User: The target is a Corynebacterium O-methyltransferase, possibly just one domain: MLREYIESTNPSSEALDQAIAEAKEVGLNTPDAMTGQLLQTLAATTAAQGLVAITPAADVAGLYMLAGASDKSVLTCIDPEPEHQQRAKAIFRSAGYPGQRVRFLPSRPLEVLGRLAKNSYQVIYAEVSPIDLSALVDAALPLLSEGGVLLLADALLDGTISDSSRIDRDTLAAREADEHILALEGVVVARLPLGAGLTMITKCHKS
The starting design is a 77-residue minibinder: SLGSFSSFSPEQKRAFRAMKRALEAEEAGSDDVDELYDEVNDAEEDVLESGEDSEELVDVVMLWDMTLEEVEAIIAS

This is the structural model for those sequences.
């Protein structure tokens, strides 16, 4: 029962518990505790100054990321629905994060990512539709500084991409995105059995 | 090249002026810096929600990456 042990013993806070409960009440996906701990660890090991959360429930992922990042870091939350951002804003304030630490862009990710500064972010967490995975990767990778990490939540569709008989649009798009990612140059890729399959892409300049 | 500041929408002008105030307060070590950054984010959100994010104008999304000198130059343009 290793997974259950880890999840049941994960440190939490009132703000994090409330963020998760509110997200579930309105039907939003959230990272599990292991993914959250990984986000926090990556923010710490990269000494993150710039963080991005591309998800309807930016408060859950963002609380983990901010907890690991430098105390002057800025989290940019991207989601087109203003009501999602208002709920997250309240959670961040209850956790003691001032407005200087958290920025909200009420925009579709692919409409705004190309406008952000290049080589400026250490951790980017994205929960997007399988149809958008390839484009999201292409738009987000230029934003990473050297050694920065892009994490794609549930990108492996719980392993359905390995079943060649699955030819629905989502499975095809996710399979093509996985192939695209494995062929990228200038990155190191890890794929982990967290959630429905987490893909991690680290920017690293090798020949 | 970018258009002059006088041609910016009221929402865009508010966002740039809010960022100027926030950056000035940060440089001065003022204790209202966090409140001023709330105003920057609110103004930025208003620009994006209004749909007045013309690609022919200075992009409000870049505000958080500008220095005080850069913001001042835009306002004076």
């Amino acid at each position: 029962m290793l997974r259950e042990y880890i999840e049941s013993t994960n440190p939490s806070s009132e703000a994090l518990d409330q963020a998760i409960a509110e997200a579930k009440e309105v039907g939003l996906n959230t990272p599990d505790a292991m993914t959250g701990q990984l986000l926090q660890t990556l923010a710490a090991t990269t000494a993150a100054q710039g963080l991005v959360a591309i998800t309807p429930a930016a408060d859950v992922a963002g609380l983990y990321m901010l907890a690991g990042a430098s105390d002057k870091s800025v989290l940019t939350c991207i989601d087109p629905e203003p009501e999602h951002q208002q709920r997250a804003k309240a959670i961040f304030r209850s956790a003691g994060y001032p407005g200087q630490r958290v920025r909200f862009l009420p925009s579709r990710p692919l409409e705004v990512l190309g406008r952000l500064a290049k080589n400026s972010y250490q951790v980017i967490y994205a929960e997007v539709s399988p149809i958008d995975l390839s484009a999201l990767v292409d738009a987000a990778l230029p934003l990473l500084s050297e050694g920065g990490v892009l994490l794609l939540a549930d990108a492996l569709l719980d392993g359905t991409i390995s079943d060649s008989s699955r030819i629905d649009r989502d499975t095809l798009a996710a399979r093509e995105a996985d192939e695209h990612i494995l062929a990228l140059e200038g990155v190191v890729v890890a794929r982990l059995p967290l959630g429905a399959g987490l893909t991690m892409i680290t920017k690293c300049h090798k020949s | 090249s970018l258009g002059s500041f006088s041609s910016f929408s009221p929402e865009q002008k508010r966002a740039f002026r809010a960022m100027k105030r926030a950056l000035e307060a940060e440089e001065a070590g003022s204790d209202d810096v966090d409140e001023l950054y709330d105003e920057v984010n609110d103004a930025e959100e208003d620009v994006l929600e209004s749909g007045e994010d013309s690609e022919e104008l200075v992009d409000v999304v870049m505000l958080w990456d500008m220095t005080l000198e850069e913001v001042e130059a835009i306002i004076a343009s």
Where do they meet?

Reply: The binder's second and third helices cover the target's Arg103–Pro106 strand, flanked by Lys89, Arg93, Gln100 and Arg115. All structures and outcomes here are computed, not measured. Residues we mention from Val74 upward are the target's; lower numbers are the binder's.

User: The first mutant has leucine in place of Val33, lysine for Tyr37, aspartate for Asn41 and glutamine for Glu44. Val33 grazes Gln100, Tyr37 lies against Gly99 and Gln100, Asn41 hydrogen-bonds to Phe104's backbone, and Glu44 forms a salt bridge with Arg103. Is binding preserved?

Reply: No, predicted binding is greatly reduced, and no reliable pose emerges. Losing the salt bridge while adding lysine to a positively charged site may contribute.

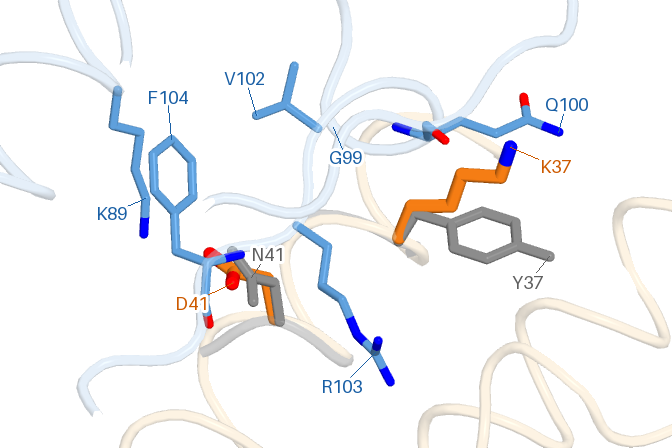
Aspartate 41 and lysine 37 overlaid on the earlier pose near Gln100 and Phe104, with old side chains gray, new ones orange and target residues blue. Dashes in these pictures mark polar contacts in a single prediction; a bond that most other predictions lack is treated as absent in the text.

User: What happens to affinity with leucine in place of Asp38, which pairs with Arg93, plus phenylalanine for Asn41 and aspartate for Glu44?

Reply: Predicted affinity falls steeply, leaving the placement uncertain. Neither leucine nor phenylalanine can reproduce the old side-chain hydrogen bonds, and aspartate may be too short for Arg103.

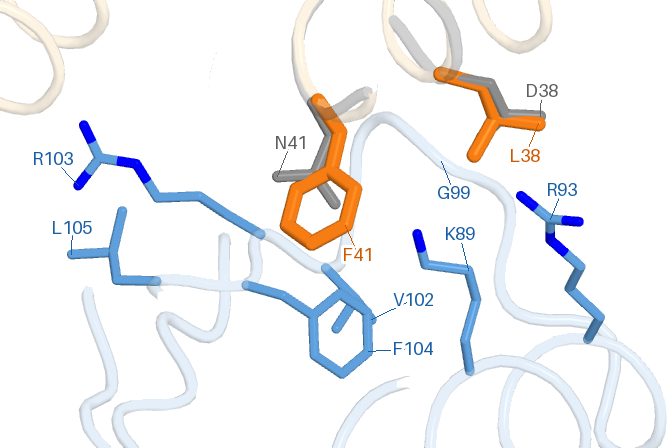
Phenylalanine 41 and leucine 38 overlaid on the earlier pose near Arg93 and Phe104.

User: Does isoleucine in place of Glu26, which brushes Gln100, strengthen binding alongside phenylalanine for Tyr37, alanine for Asn41 and glutamine for Glu44?

Reply: No, modelled binding gets much weaker. Ile26 and Phe37 both rest on Gln100, but Ala41 has no lasting contact and Gln44 makes no salt bridge. Those losses at the strand probably outweigh gains nearby.

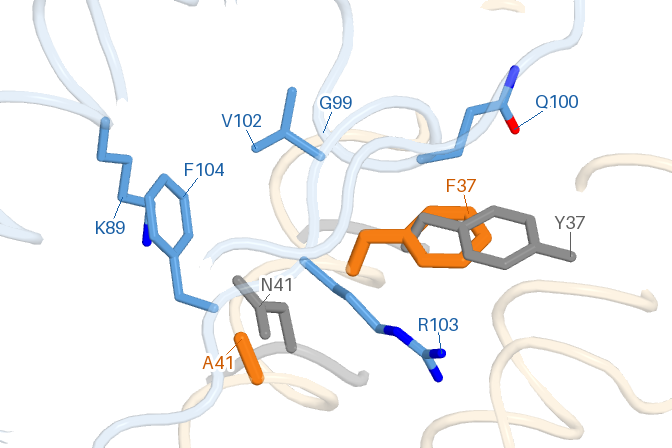
Phenylalanine 37 and alanine 41 near Gly99, Gln100 and Phe104.

User: Glu45 pairs with Lys89, and Asp65 skims Ala117 and Tyr121. How do arginine in place of Glu44, isoleucine for Glu45 and asparagine for Asp65 alter the interaction?

Reply: The predicted interaction is greatly diminished, with no dependable pose. Three acids disappear, and Arg44 could repel Arg103.

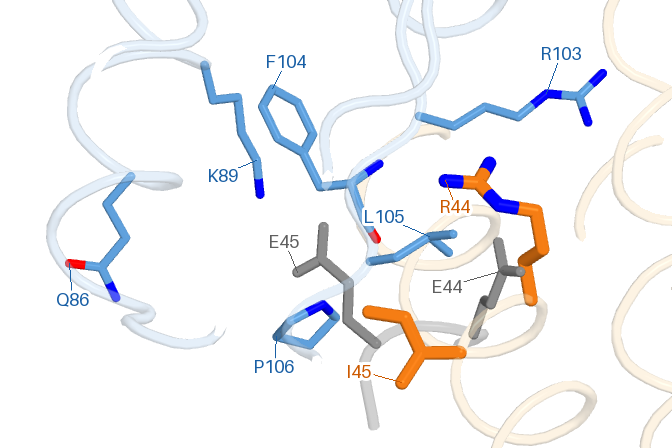
Isoleucine 45 and arginine 44 near Lys89, Arg103 and Pro106.

User: Asp59 pairs with Arg115, and Met62 touches Ala117. Do aspartate in place of Glu44, tryptophan for Asp59 and phenylalanine for Met62 undermine the working design?

Reply: Yes, severely, in the prediction, which finds no convincing pose. One salt-bridging acid is shortened and another removed, while the rings may crowd the interface.

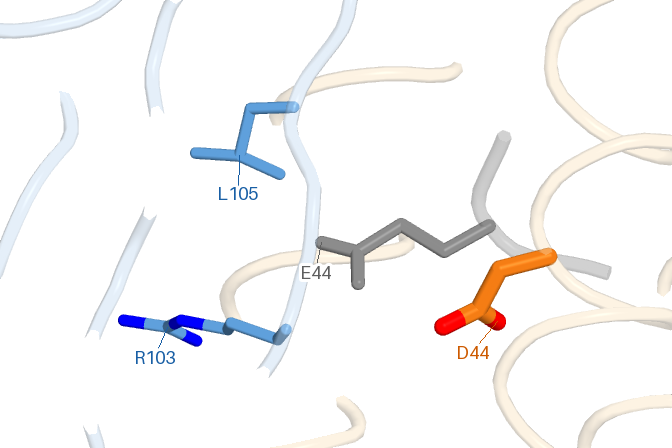
Aspartate 44 near Arg103 and Leu105.

User: Would glutamate in place of Arg17, glutamine for Asn41 and serine for Thr67 be a step backward? Of these, only Asn41 steadily touches the target, at Arg103 and Phe104.

Reply: No, a predicted step forward, and this becomes the working design. Gln41 hydrogen-bonds to the backbones of both Val102 and Phe104, while Asp38 adds a salt bridge with Lys89. Glu17 and Ser67 stay clear of the target, so the longer amide is a plausible cause, though it isn't tested alone.

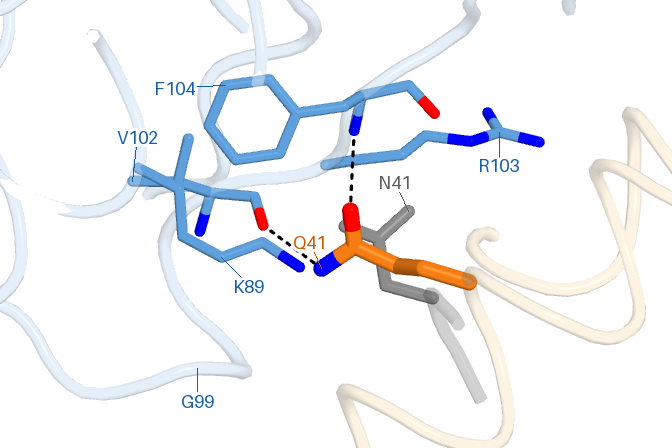
Glutamine 41 near Val102, Arg103 and Phe104.

User: Is binding preserved with serine in place of Val33, tyrosine for Glu44 and serine for Leu48, which now only grazes the Leu105 region?

Reply: No, computed binding drops sharply. Both serines make only faint contact, and Tyr44 lies against Leu105 and Pro106. Arg103 pairs with Asp65 instead and loses its hydrogen bond to Val61's backbone. The new contacts apparently cannot replace the old arrangement.

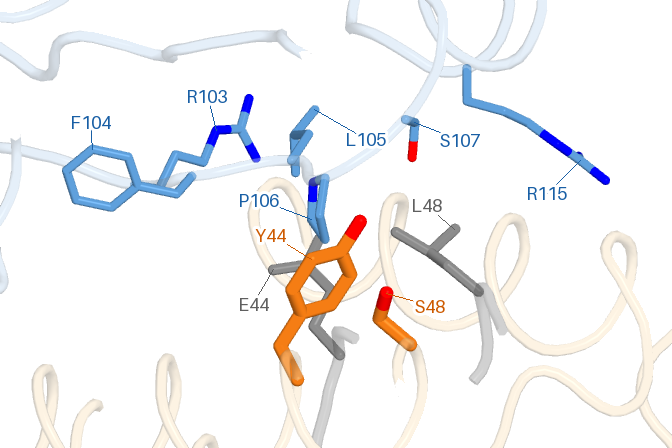
Tyrosine 44 and serine 48 near Arg103, Leu105 and Pro106.

User: Val61 also nestles against Val112, Arg115 and Leu116. What happens to affinity with glutamate in place of Tyr37, leucine for Glu44 and tryptophan for Val61?

Reply: Expected affinity falls heavily, and no pose is trustworthy. Tryptophan may overfill valine's space, while the other changes remove a ring and a salt bridge.

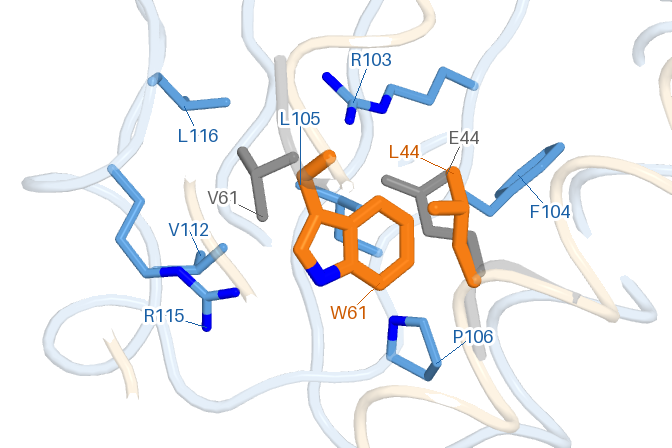
Tryptophan 61 and leucine 44 overlaid on the earlier pose near Arg103, Val112 and Leu116.

User: Glu26 now rests on Gln100, and Asp34 touches Arg93 and Pro98 and hydrogen-bonds to Gly99's backbone. Does serine in place of Glu26, with tyrosine for Asp34, phenylalanine for Tyr37 and methionine for Leu48, strengthen binding?

Reply: No, it is predicted to get much weaker. Ser26 hydrogen-bonds to Gln100, Tyr34 trades the Gly99 bond for one to Tyr97's backbone, Phe37 keeps its neighbours and Met48 remains marginal. Val61 loses Val112 and Trp64 loses Val74, but the contacts don't clearly explain so large a drop.

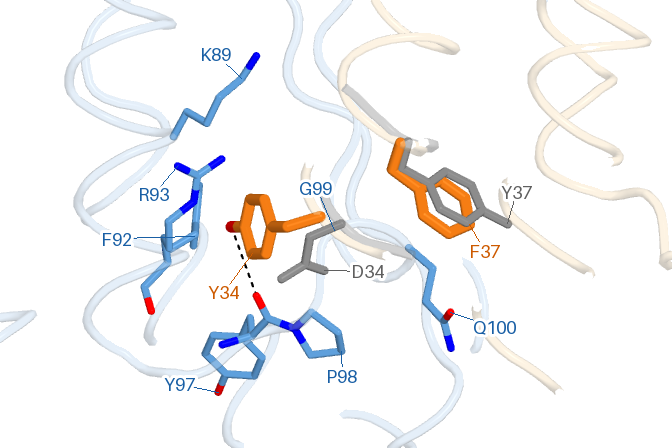
Tyrosine 34 and phenylalanine 37 near Arg93, Tyr97 and Gly99.

User: Glu45 now touches only Pro106, while Trp64 spans Val74, Gln100, Val102 and Arg103. How do methionine in place of Glu45, glutamine for Trp64 and leucine for Asp65 alter the interaction?

Reply: The modelled interaction is much diminished, and the binder shifts. Met45 keeps Pro106 and Leu65 reaches Val74, but Gln64 retains only Arg103. Tryptophan's broad ring probably helps seat the binder.

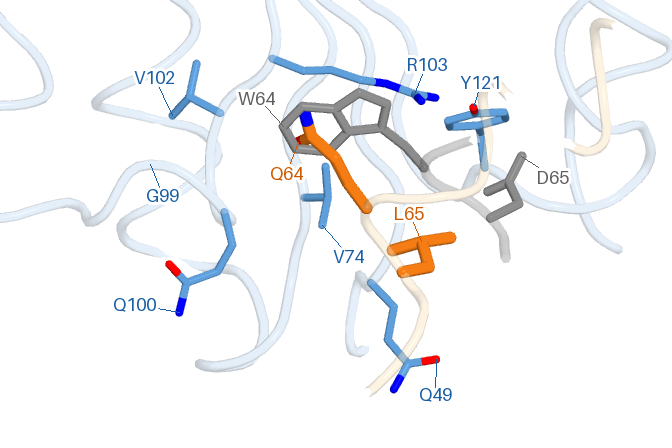
Glutamine 64 and leucine 65 near Val74 and Arg103.

User: Do isoleucine in place of Tyr37, glutamate for Asp38 and leucine for Trp64 undermine the working design? Tyr37 and Trp64 both touch Gln100, and Asp38 bridges Lys89 and Arg93.

Reply: Yes, predicted binding suffers badly, with no settled pose. Keeping hydrophobicity and charge is not enough here, suggesting that shape and reach matter too.

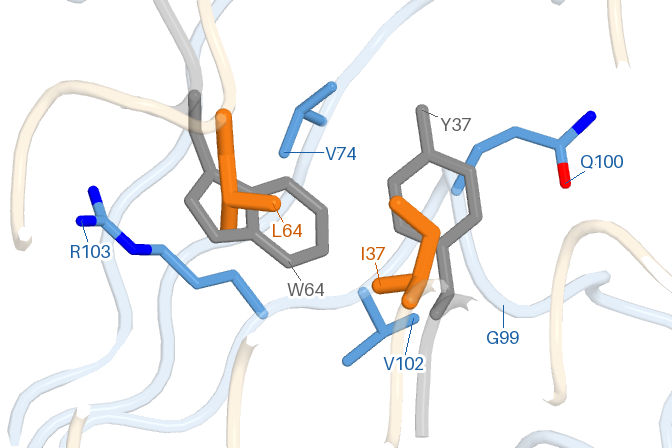
Leucine 64 and isoleucine 37 overlaid on the earlier pose near Val74 and Gln100.

User: Would serine in place of Asp38, isoleucine for Gln41, glutamate for Trp64 and valine for Asp65 be a step backward? Gln41 currently bonds to the target's strand.

Reply: Yes, computed binding worsens drastically, and no credible pose remains. The likely cost is losing Asp38's charge, Gln41's amide and Trp64's ring together.

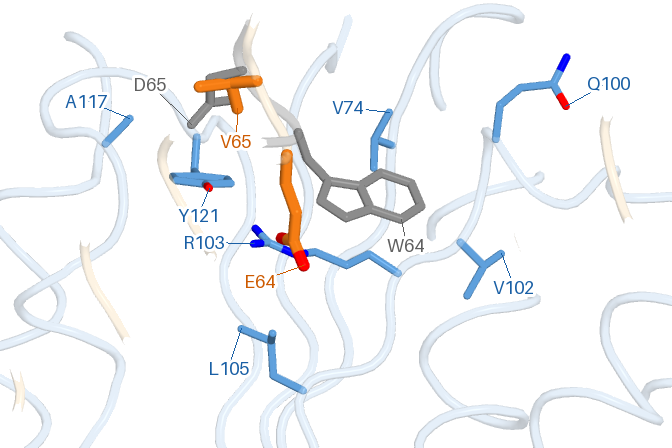
Glutamate 64 and valine 65 overlaid on the earlier pose near Val74, Arg103 and Tyr121.

User: Is binding preserved with glutamine in place of Glu26, isoleucine for Val33, asparagine for Asp34 and arginine for Glu45? The first two meet Gln100, Asp34 bonds to Gly99, and Glu45 touches Pro106.

Reply: Preserved and improved, by prediction, so all four changes join the working design. Ile33 sits more fully against Gln100, Gln26 stays there, and Asn34 keeps the Gly99 bond. Arg45 touches Pro106, as Leu48 now does, though Gln41 loses its Val102 bond. Closer packing may explain the gain, and none of the replaced acids was forming a salt bridge.

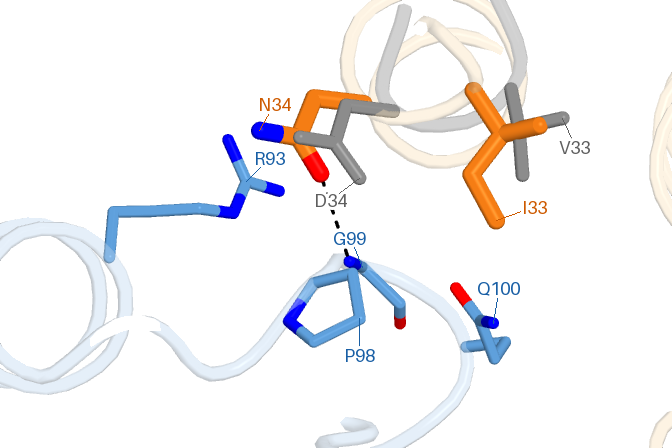
Asparagine 34 and isoleucine 33 near Arg93, Gly99 and Gln100.

User: Val60's backbone now hydrogen-bonds to Arg103. What happens to affinity with asparagine in place of Asp38, glutamate for Arg45, glutamate for Val60 and phenylalanine for Trp64?

Reply: Predicted affinity plunges, and the pose is unresolved. Glu45 was tolerated earlier, so suspicion falls more on the lost Asp38 salt bridges, the smaller ring or the new charge at 60.

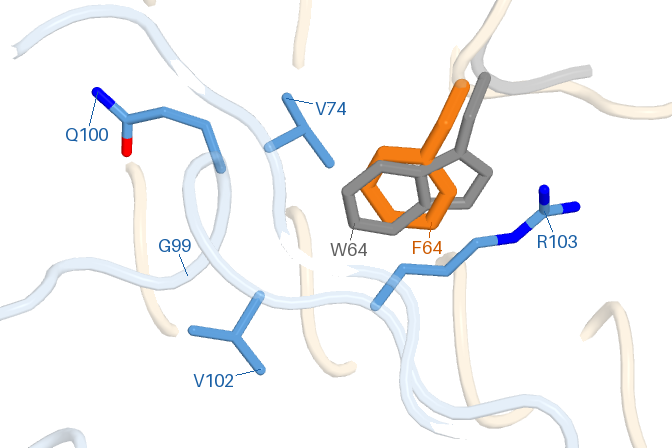
Phenylalanine 64 overlaid on the earlier pose near Val74, Gln100 and Arg103.

User: Does glutamate in place of Gln26 strengthen binding, together with valine for Ile33, phenylalanine for Tyr37 and valine for Leu63? The first three touch Gln100, and Leu63 brushes Arg103.

Reply: No, modelled binding gets far weaker. Glu26 hydrogen-bonds to Gln100 and Phe37 keeps its contacts, but neither valine holds on to the target, and Trp64 loses Gln100 and Val102. Every mutant with Phe37 fares poorly, hinting that tyrosine's hydroxyl matters, though the contacts don't show why.

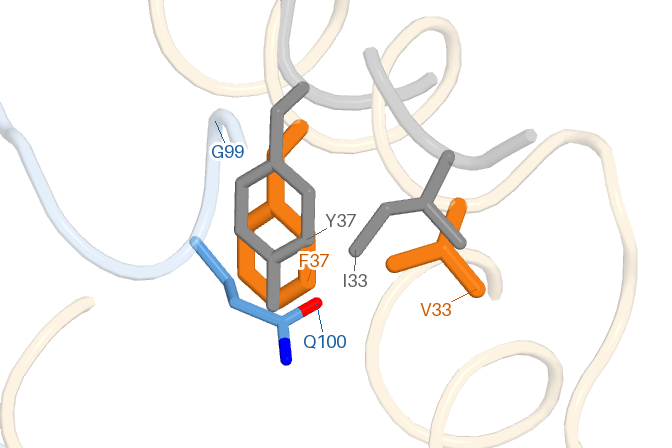
Phenylalanine 37 and valine 33 near Gly99 and Gln100.

User: Which design is best overall?

Reply: The one carrying Glu17, Gln26, Ile33, Asn34, Gln41, Arg45 and Ser67. It has a confidently modelled interface and is predicted to bind far better than the start.
Its sequence is: SLGSFSSFSPEQKRAFEAMKRALEAQEAGSDDINELYDEVQDAERDVLESGEDSEELVDVVMLWDMSLEEVEAIIAS

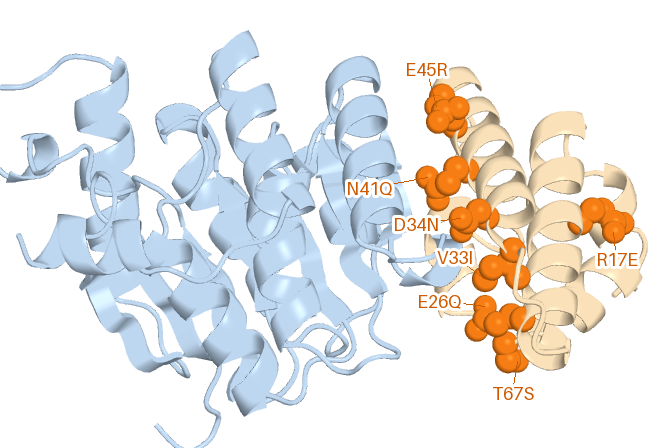
The final complex, with the target pale blue, the binder pale orange and side chains that differ from the start as orange spheres.

User: What does this target want from a binder?

Reply: The predictions favor acids facing its positive charges: Asp38 for Lys89 and Arg93, Glu44 for Arg103, and Asp59 for Arg115. They favor amides at 34 and 41 to hydrogen-bond with the backbone at Gly99 and Phe104. Tyr37 and Trp64 supply broad rings around Gln100, supported by Gln26 and Ile33, while compact Val61 fits against Arg115 and Leu116 and its backbone bonds to Arg103.

They disfavor neutralizing or resizing those acids, replacing either ring, putting hydrophobic side chains at 41 or adding bulk at 61. Because the changes always come in groups, each preference remains an inference.